A small, polar serine sits on a helix lined with leucine, valine and methionine in the target, an HTH araC/xylS-type domain-containing protein from Puia dinghuensis. The binder facing it is a nanobody. Every structure and every effect on binding described here is a computed prediction, not a measurement.

Target sequence: MLCCFIETNKPFLRQRYRIDELSRDVGIPSYQLSAFINTVLGCNFNDYINKMRVIHCEELMRQQDIDQFNIYGLAFECGFHNRNSFTVAFKKFTGYTPSFYLKLVRSSLCMEQAALTTLS

Starting nanobody: QVQLVETGGGLVQTGGSLRLSCKASGRTFNLVAVGWFRQAPGKERDFVAKILVFNGRATYADSVKGRFTISRDNASNMVYLLMNNLKPEDTAVYYCAALIYDYDDYGRLTFSYYWGQGTQVTVSS

Backbone model:
Amino acid sequence: MLCCFIETNKPFLRQRYRIDELSRDVGIPSYQLSAFINTVLGCNFNDYINKMRVIHCEELMRQQDIDQFNIYGLAFECGFHNRNSFTVAFKKFTGYTPSFYLKLVRSSLCMEQAALTTLS
Amino acid sequence: QVQLVETGGGLVQTGGSLRLSCKASGRTFNLVAVGWFRQAPGKERDFVAKILVFNGRATYADSVKGRFTISRDNASNMVYLLMNNLKPEDTAVYYCAALIYDYDDYGRLTFSYYWGQGTQVTVSS
């Protein structure tokens, strides 16, 4: 089943992952996968894969209090092969550049400790 | 620039429920997160829950997980805290807080908190 395969194997983490590879991985013809993604999910295959890559990247940004210093290394771990494709996709799906998004995430983590007084 | 008003506090018996509301008004397009904090008499103000505006994710203190739910209505700028299965130790003044981003005179990104006045929640045996 497509959803189970995606969640378990995370094929979107493979750089340059193509629809014909997904077709072989799940045993469904490429045209059926494309039609499903377009009509049910409302996007093309590349956007579908990049959306999942961005969601995974967001999760990694939250899980480890990892410094901002290697955000593009994080992008490569999420299956992006260059900075431009990562930045375009990240902004498309989150509305923010990766560096600004990381600043928002970090500022919000401090809120959990803000039993303390005012931060300014 | 942002004003927060809490409502919905009151007296409730153990096991009961309340829903707190926080209305944000003023300059709200820069909201990063809205959260709830509580302060019991003689204690420090503690984190309860937050919701991130930019992705909708919620986080809870361990003491309230599974009992409290934070939610946000985008259209009205209302943030709610649904508190179920209340216990006497939940008795406190509950404060809404907003985290806002802005830019200083040098164009640098800054973050500030705004606080409401608080609403009393009392849970009786």

Residues are numbered sequentially along each chain, without an antibody numbering scheme. That serine is the target's S108. At the start, the binder's K50, in CDR2, hydrogen-bonds to its backbone and forms a salt bridge with target E112. Binder F54 rests against target Y96, Y101, L104 and V105, while CDR3 covers the helix from F100 to M111.

The first variant, A58→I/Y113→L, comes out ahead in the prediction. Binder position 58, in CDR2, makes no lasting target contact with either side chain. In CDR3, leucine 113 keeps the tyrosine's packing against target M111 and also reaches A114, both nonpolar partners. Neither substitution can be credited alone, and both enter the parent sequence, the best design so far on which each new variant is built.

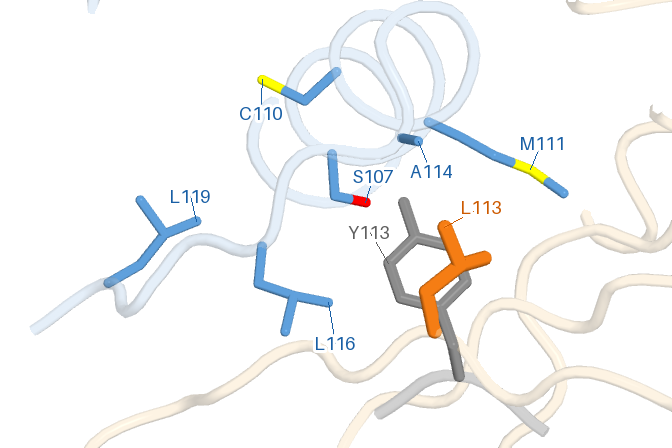
Y113→L near target M111 and A114, with the old side chain gray, the new one orange and target residues blue. These views use one predicted model apiece and draw its polar contacts as dashes; the text counts only contacts that most of the models share.

With L52→D in CDR2, the modelled interface improves. Leucine only leaned on target S108, whereas aspartate hydrogen-bonds to it. Binder K50 trades its bond to the serine's backbone for one to the side chain, and binder R57 gains a salt bridge with target E59. A carboxylate is a good acceptor for a hydroxyl, which probably explains the gain. D52 joins the parent sequence.

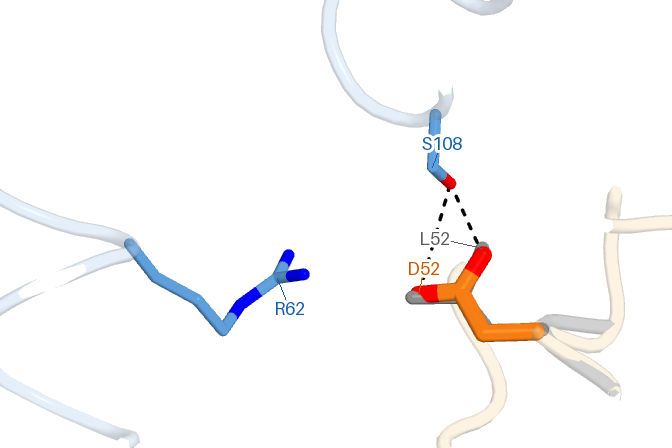
L52→D beside target S108 and R62.

F54→I/L99→A is predicted to diminish binding. Isoleucine 54 still meets target Y96, L104 and V105 but loses the target's Y101. In CDR3, alanine 99 gives up leucine's packing on S107 and only grazes M111. Both changes remove nonpolar surface, so either could be responsible, and neither is kept.

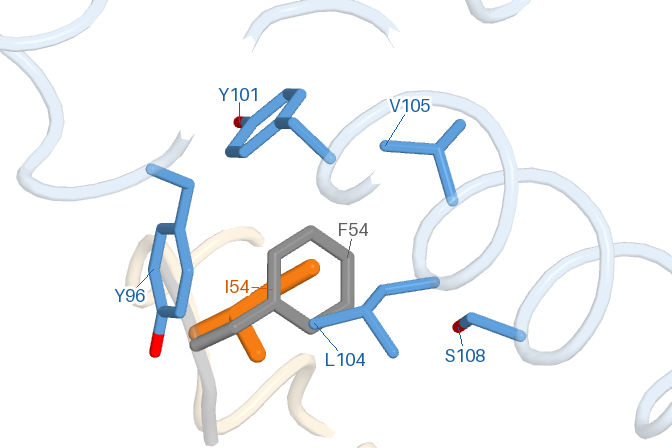
F54→I among target Y96, Y101, L104 and V105.

The CDR3 substitution I100→R is predicted to be neutral. Neither side chain holds a contact with the target, so the new charge has no evident partner. Binder F111 loses its packing on target L104 at no apparent cost, and the parent sequence stands.

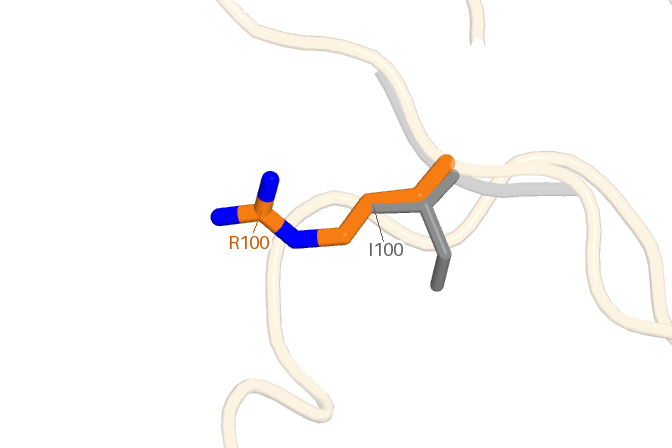
I100→R, with no target residue near enough to be drawn.

A33→Y, in CDR1, ranks far worse. The alanine lies just within reach of target S108 and M111, while the tyrosine merely brushes E112 in a shifted pose. Binder K50 and D52 both lose their hydrogen bonds to S108, and D52 turns to target Y96. There seems to be no room for a ring here, so alanine stays.

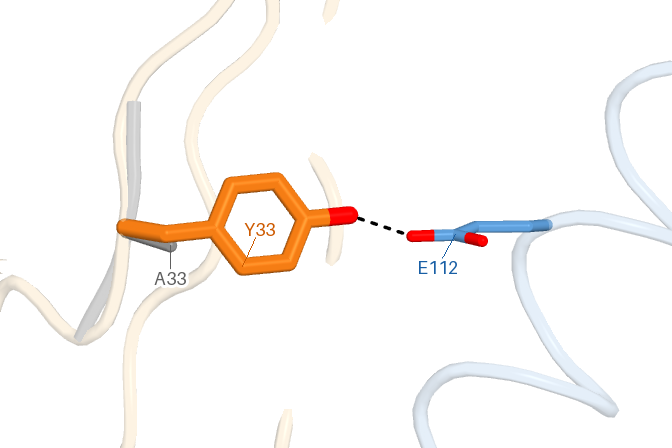
A33→Y near target E112, with the old binder laid onto the new pose.

Under D52→V, the modelled interface deteriorates sharply. Valine cannot hydrogen-bond through its side chain and hardly reaches target S108. The pose moves, and binder K50 loses its own bond to the serine, suggesting that the aspartate helps hold its neighbor in place. The parent sequence keeps D52.

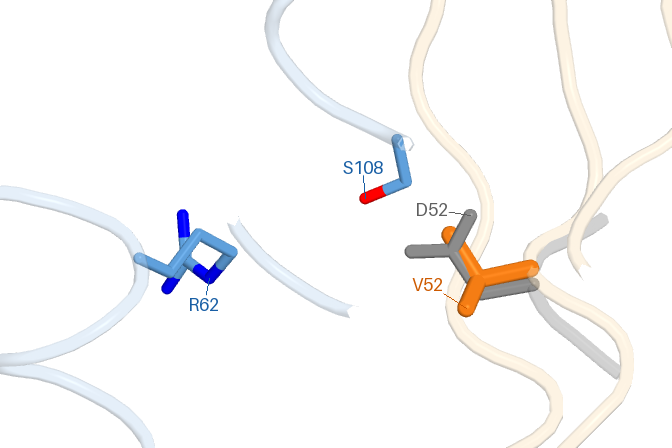
D52→V beside target S108 and R62.

L113→I leaves the prediction essentially unchanged. Isoleucine packs against target M111 as leucine does and also meets L116, but the added contact brings no clear advantage, and leucine remains.

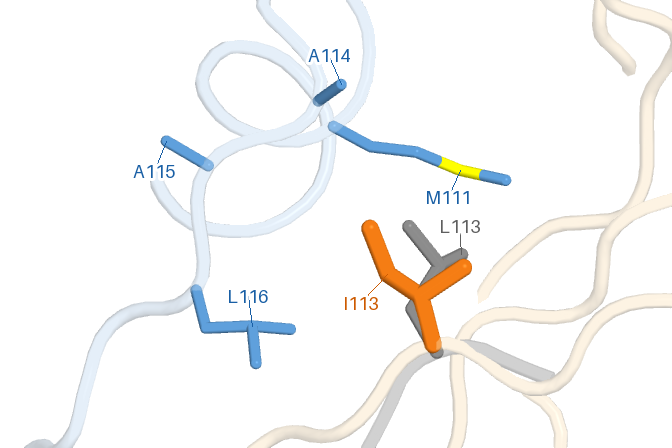
L113→I near target M111, A114, A115 and L116.

Y103→I, in CDR3, ranks level with the parent sequence and is not adopted. The tyrosine only skims target F100, and isoleucine makes no steady contact, so there was apparently little to lose.

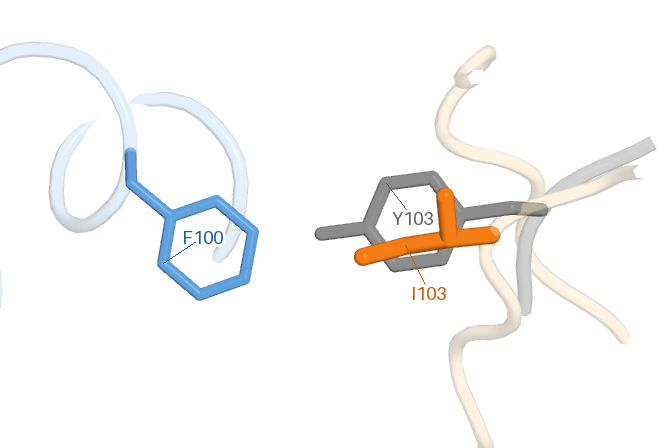
Y103→I near target F100.

F54→P comes out behind in the prediction. Proline retains target Y96 but lets go of Y101, L104 and V105. Its small ring probably cannot cover this hydrophobic patch, and it may also constrain the CDR2 backbone. This time the loss belongs to position 54 alone, and phenylalanine is retained.

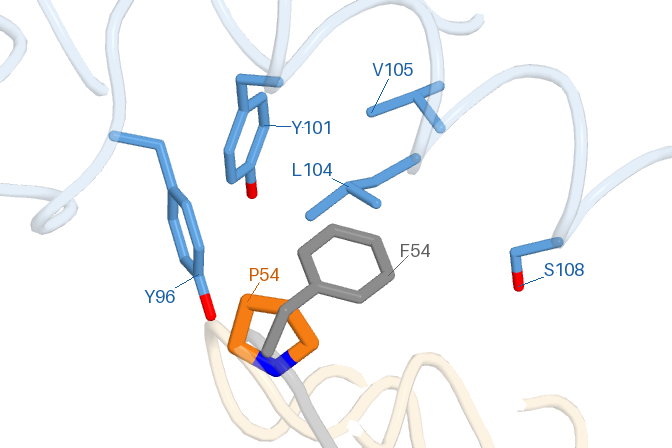
F54→P facing target Y96, Y101, L104 and V105.

K50→Y is predicted to be strongly deleterious. Lysine packs along target S108 and E112, hydrogen-bonding to the first and pairing its charge with the second. Tyrosine yields no reliable pose, so its contacts cannot be interpreted. A rigid, uncharged ring is plausibly a poor replacement for a flexible cation, and K50 stays.

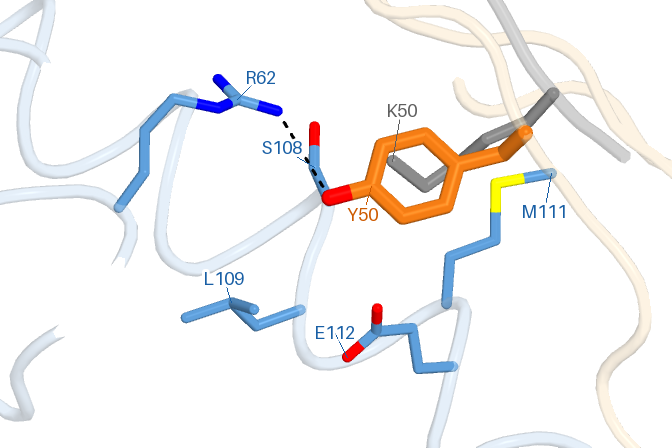
K50→Y near target S108, M111 and E112.

The CDR3 variant L109→S makes no appreciable difference to predicted binding. Leucine lies against target F100 and K103, and serine scarcely touches either. This packing appears dispensable, though removing it gains nothing and the parent sequence is unchanged.

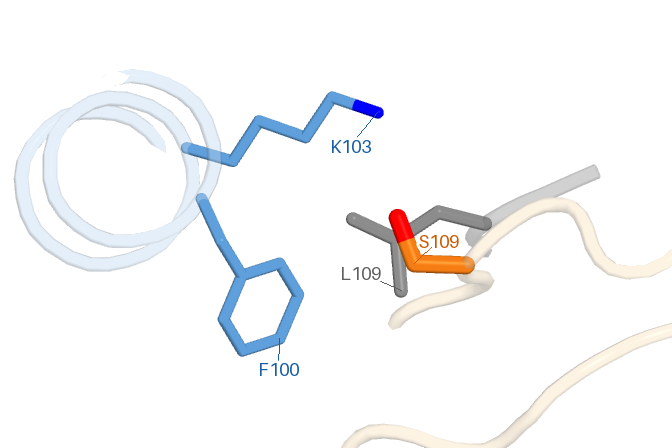
L109→S beside target F100 and K103.

D52→R/Y103→M falls far behind in the prediction. In a displaced pose, arginine 52 hydrogen-bonds to the backbone of target T94 and packs on Y96, while methionine 103 makes no lasting contact. The bonds to target S108 vanish, as does the salt bridge from binder R57 to E59. Because position 103 tolerated isoleucine, the long, positive arginine is the likelier cause, although the pair is not separated. Both are discarded.

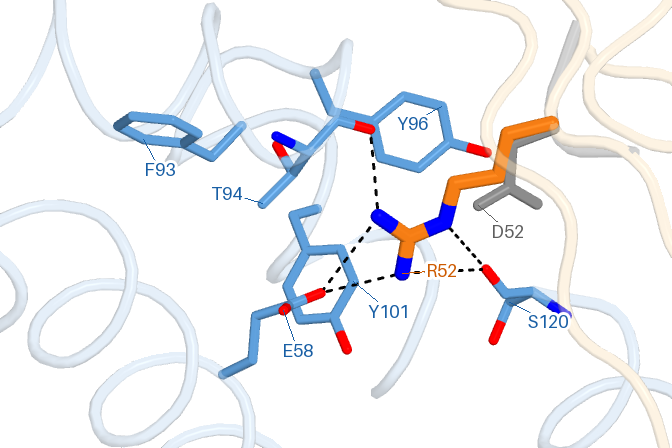
D52→R near target T94 and Y96, with the old binder laid onto the new pose.

Y101→M, in the binder's CDR3, has a neutral predicted effect. Methionine packs on target F100 just as tyrosine does, so this contact seems not to need an aromatic ring. The tyrosine stays.

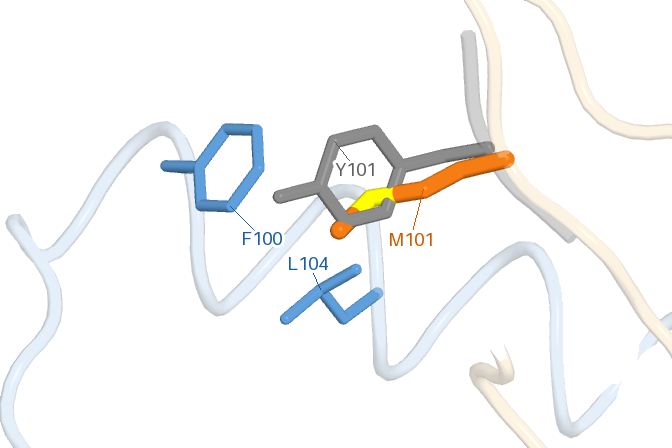
Binder Y101→M beside target F100 and L104.

For D52→N/F54→D, predicted binding drops steeply. Asparagine 52 preserves the hydrogen bond to target S108. Aspartate 54 packs on and hydrogen-bonds to the target's Y101, but abandons Y96, L104 and V105 and brings its negative charge close to E58. Lost hydrophobic cover and repulsion are a likely explanation, though a cost from neutralizing position 52 cannot be excluded. Neither substitution is carried forward.

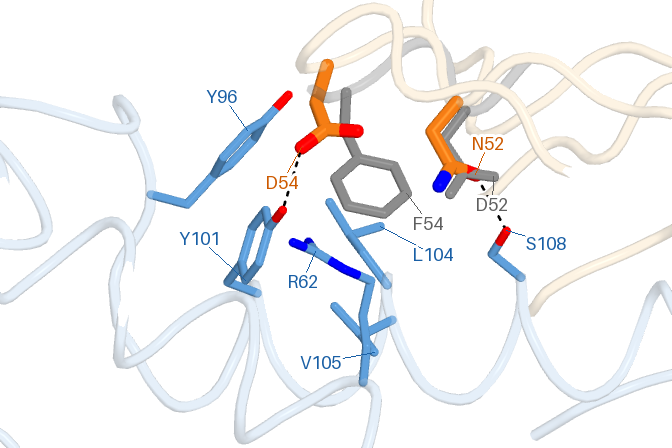
D52→N/F54→D among target Y96, Y101, L104, V105 and S108.

F54→Y ranks about the same as the parent sequence, which is retained. Tyrosine keeps the packing on target Y96, Y101, L104 and V105. Set beside the isoleucine, proline and aspartate variants, this suggests that the patch prefers a broad aromatic ring and is indifferent to an added hydroxyl.

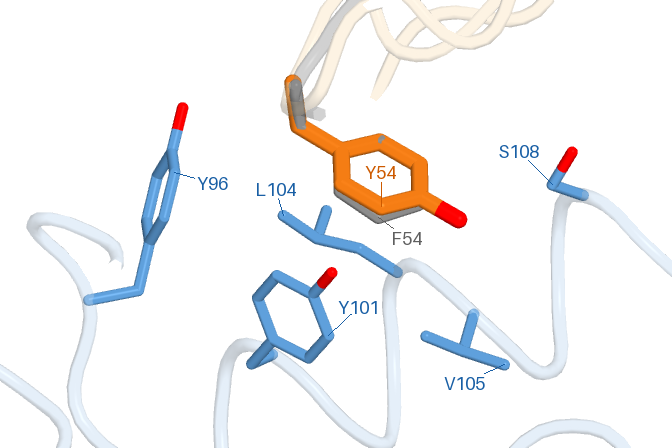
F54→Y against target Y96, Y101, L104 and V105.

L109→I/L113→I neither boosts nor diminishes predicted binding. Isoleucine 109 keeps target F100 but loses K103, and isoleucine 113 again adds L116 to M111. Both binder positions look permissive, and the leucines remain.

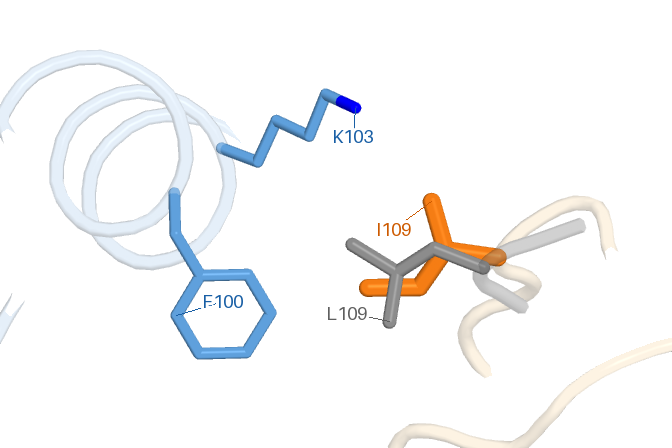
L109→I beside target F100 and K103.

With Y101→F/Y103→S, the modelled interface holds steady. Phenylalanine 101 maintains the packing on target F100, while serine 103 loses a contact that was already faint. The result agrees with the earlier tolerance at both positions, and the parent sequence does not change.

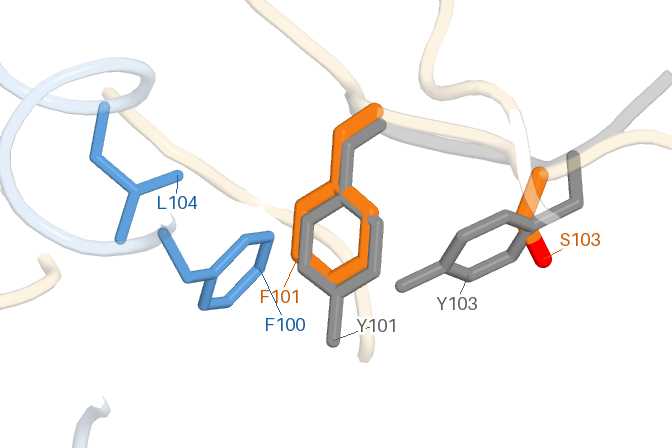
Binder Y101→F/Y103→S near target F100 and L104.

L113→Y, which restores the starting residue, is predicted to be neutral and is not adopted. Tyrosine packs on target M111 and L116, and binder F37, K50 and T59 pick up further packing without evident benefit. This hints that A58→I contributed to the first variant's gain, but the contacts do not show how, and the background now also includes D52.

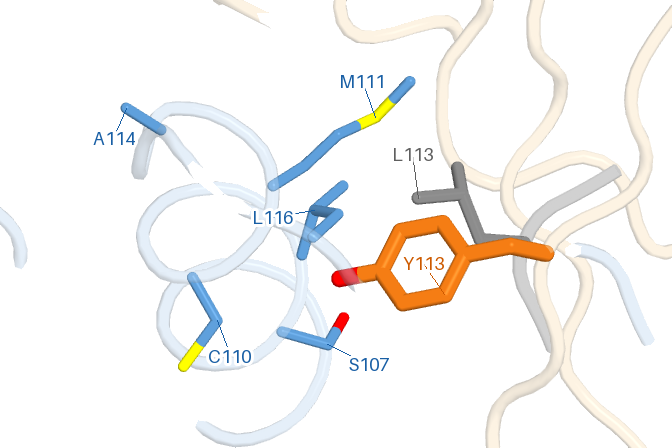
L113→Y near target M111, A114 and L116.

The best design overall carries L52→D/A58→I/Y113→L. It ranks far better than the starting nanobody, and its interface is predicted with moderate confidence.

Final nanobody: QVQLVETGGGLVQTGGSLRLSCKASGRTFNLVAVGWFRQAPGKERDFVAKIDVFNGRITYADSVKGRFTISRDNASNMVYLLMNNLKPEDTAVYYCAALIYDYDDYGRLTFSLYWGQGTQVTVSS

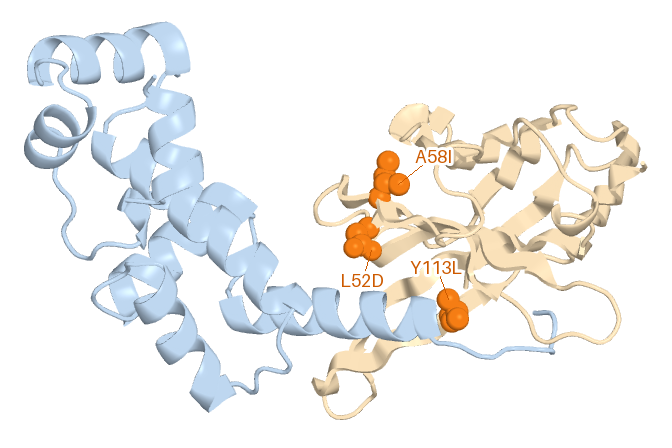
The whole final complex, with the target pale blue, the binder pale orange and the side chains that differ from the start as orange spheres.

Against this target, the predictions favor a polar anchor next to a hydrophobic patch. The anchor is lysine at binder position 50, bonded to target S108 and E112, with aspartate at 52 also bonded to S108. The patch formed by target Y96, Y101, L104 and V105 is best served by phenylalanine or tyrosine at binder position 54. Nearby, alanine suits position 33, and I58 is worth keeping although its role is unexplained.

In CDR3, binder position 113 accepts leucine, isoleucine or tyrosine against target M111, and position 101 accepts tyrosine, phenylalanine or methionine against F100. Positions 100, 103 and 109 tolerate the changes tried, while L99 is never tested alone. The predictions disfavor a bulky ring at 33 or 50, valine and probably arginine at 52, and smaller or acidic side chains at 54.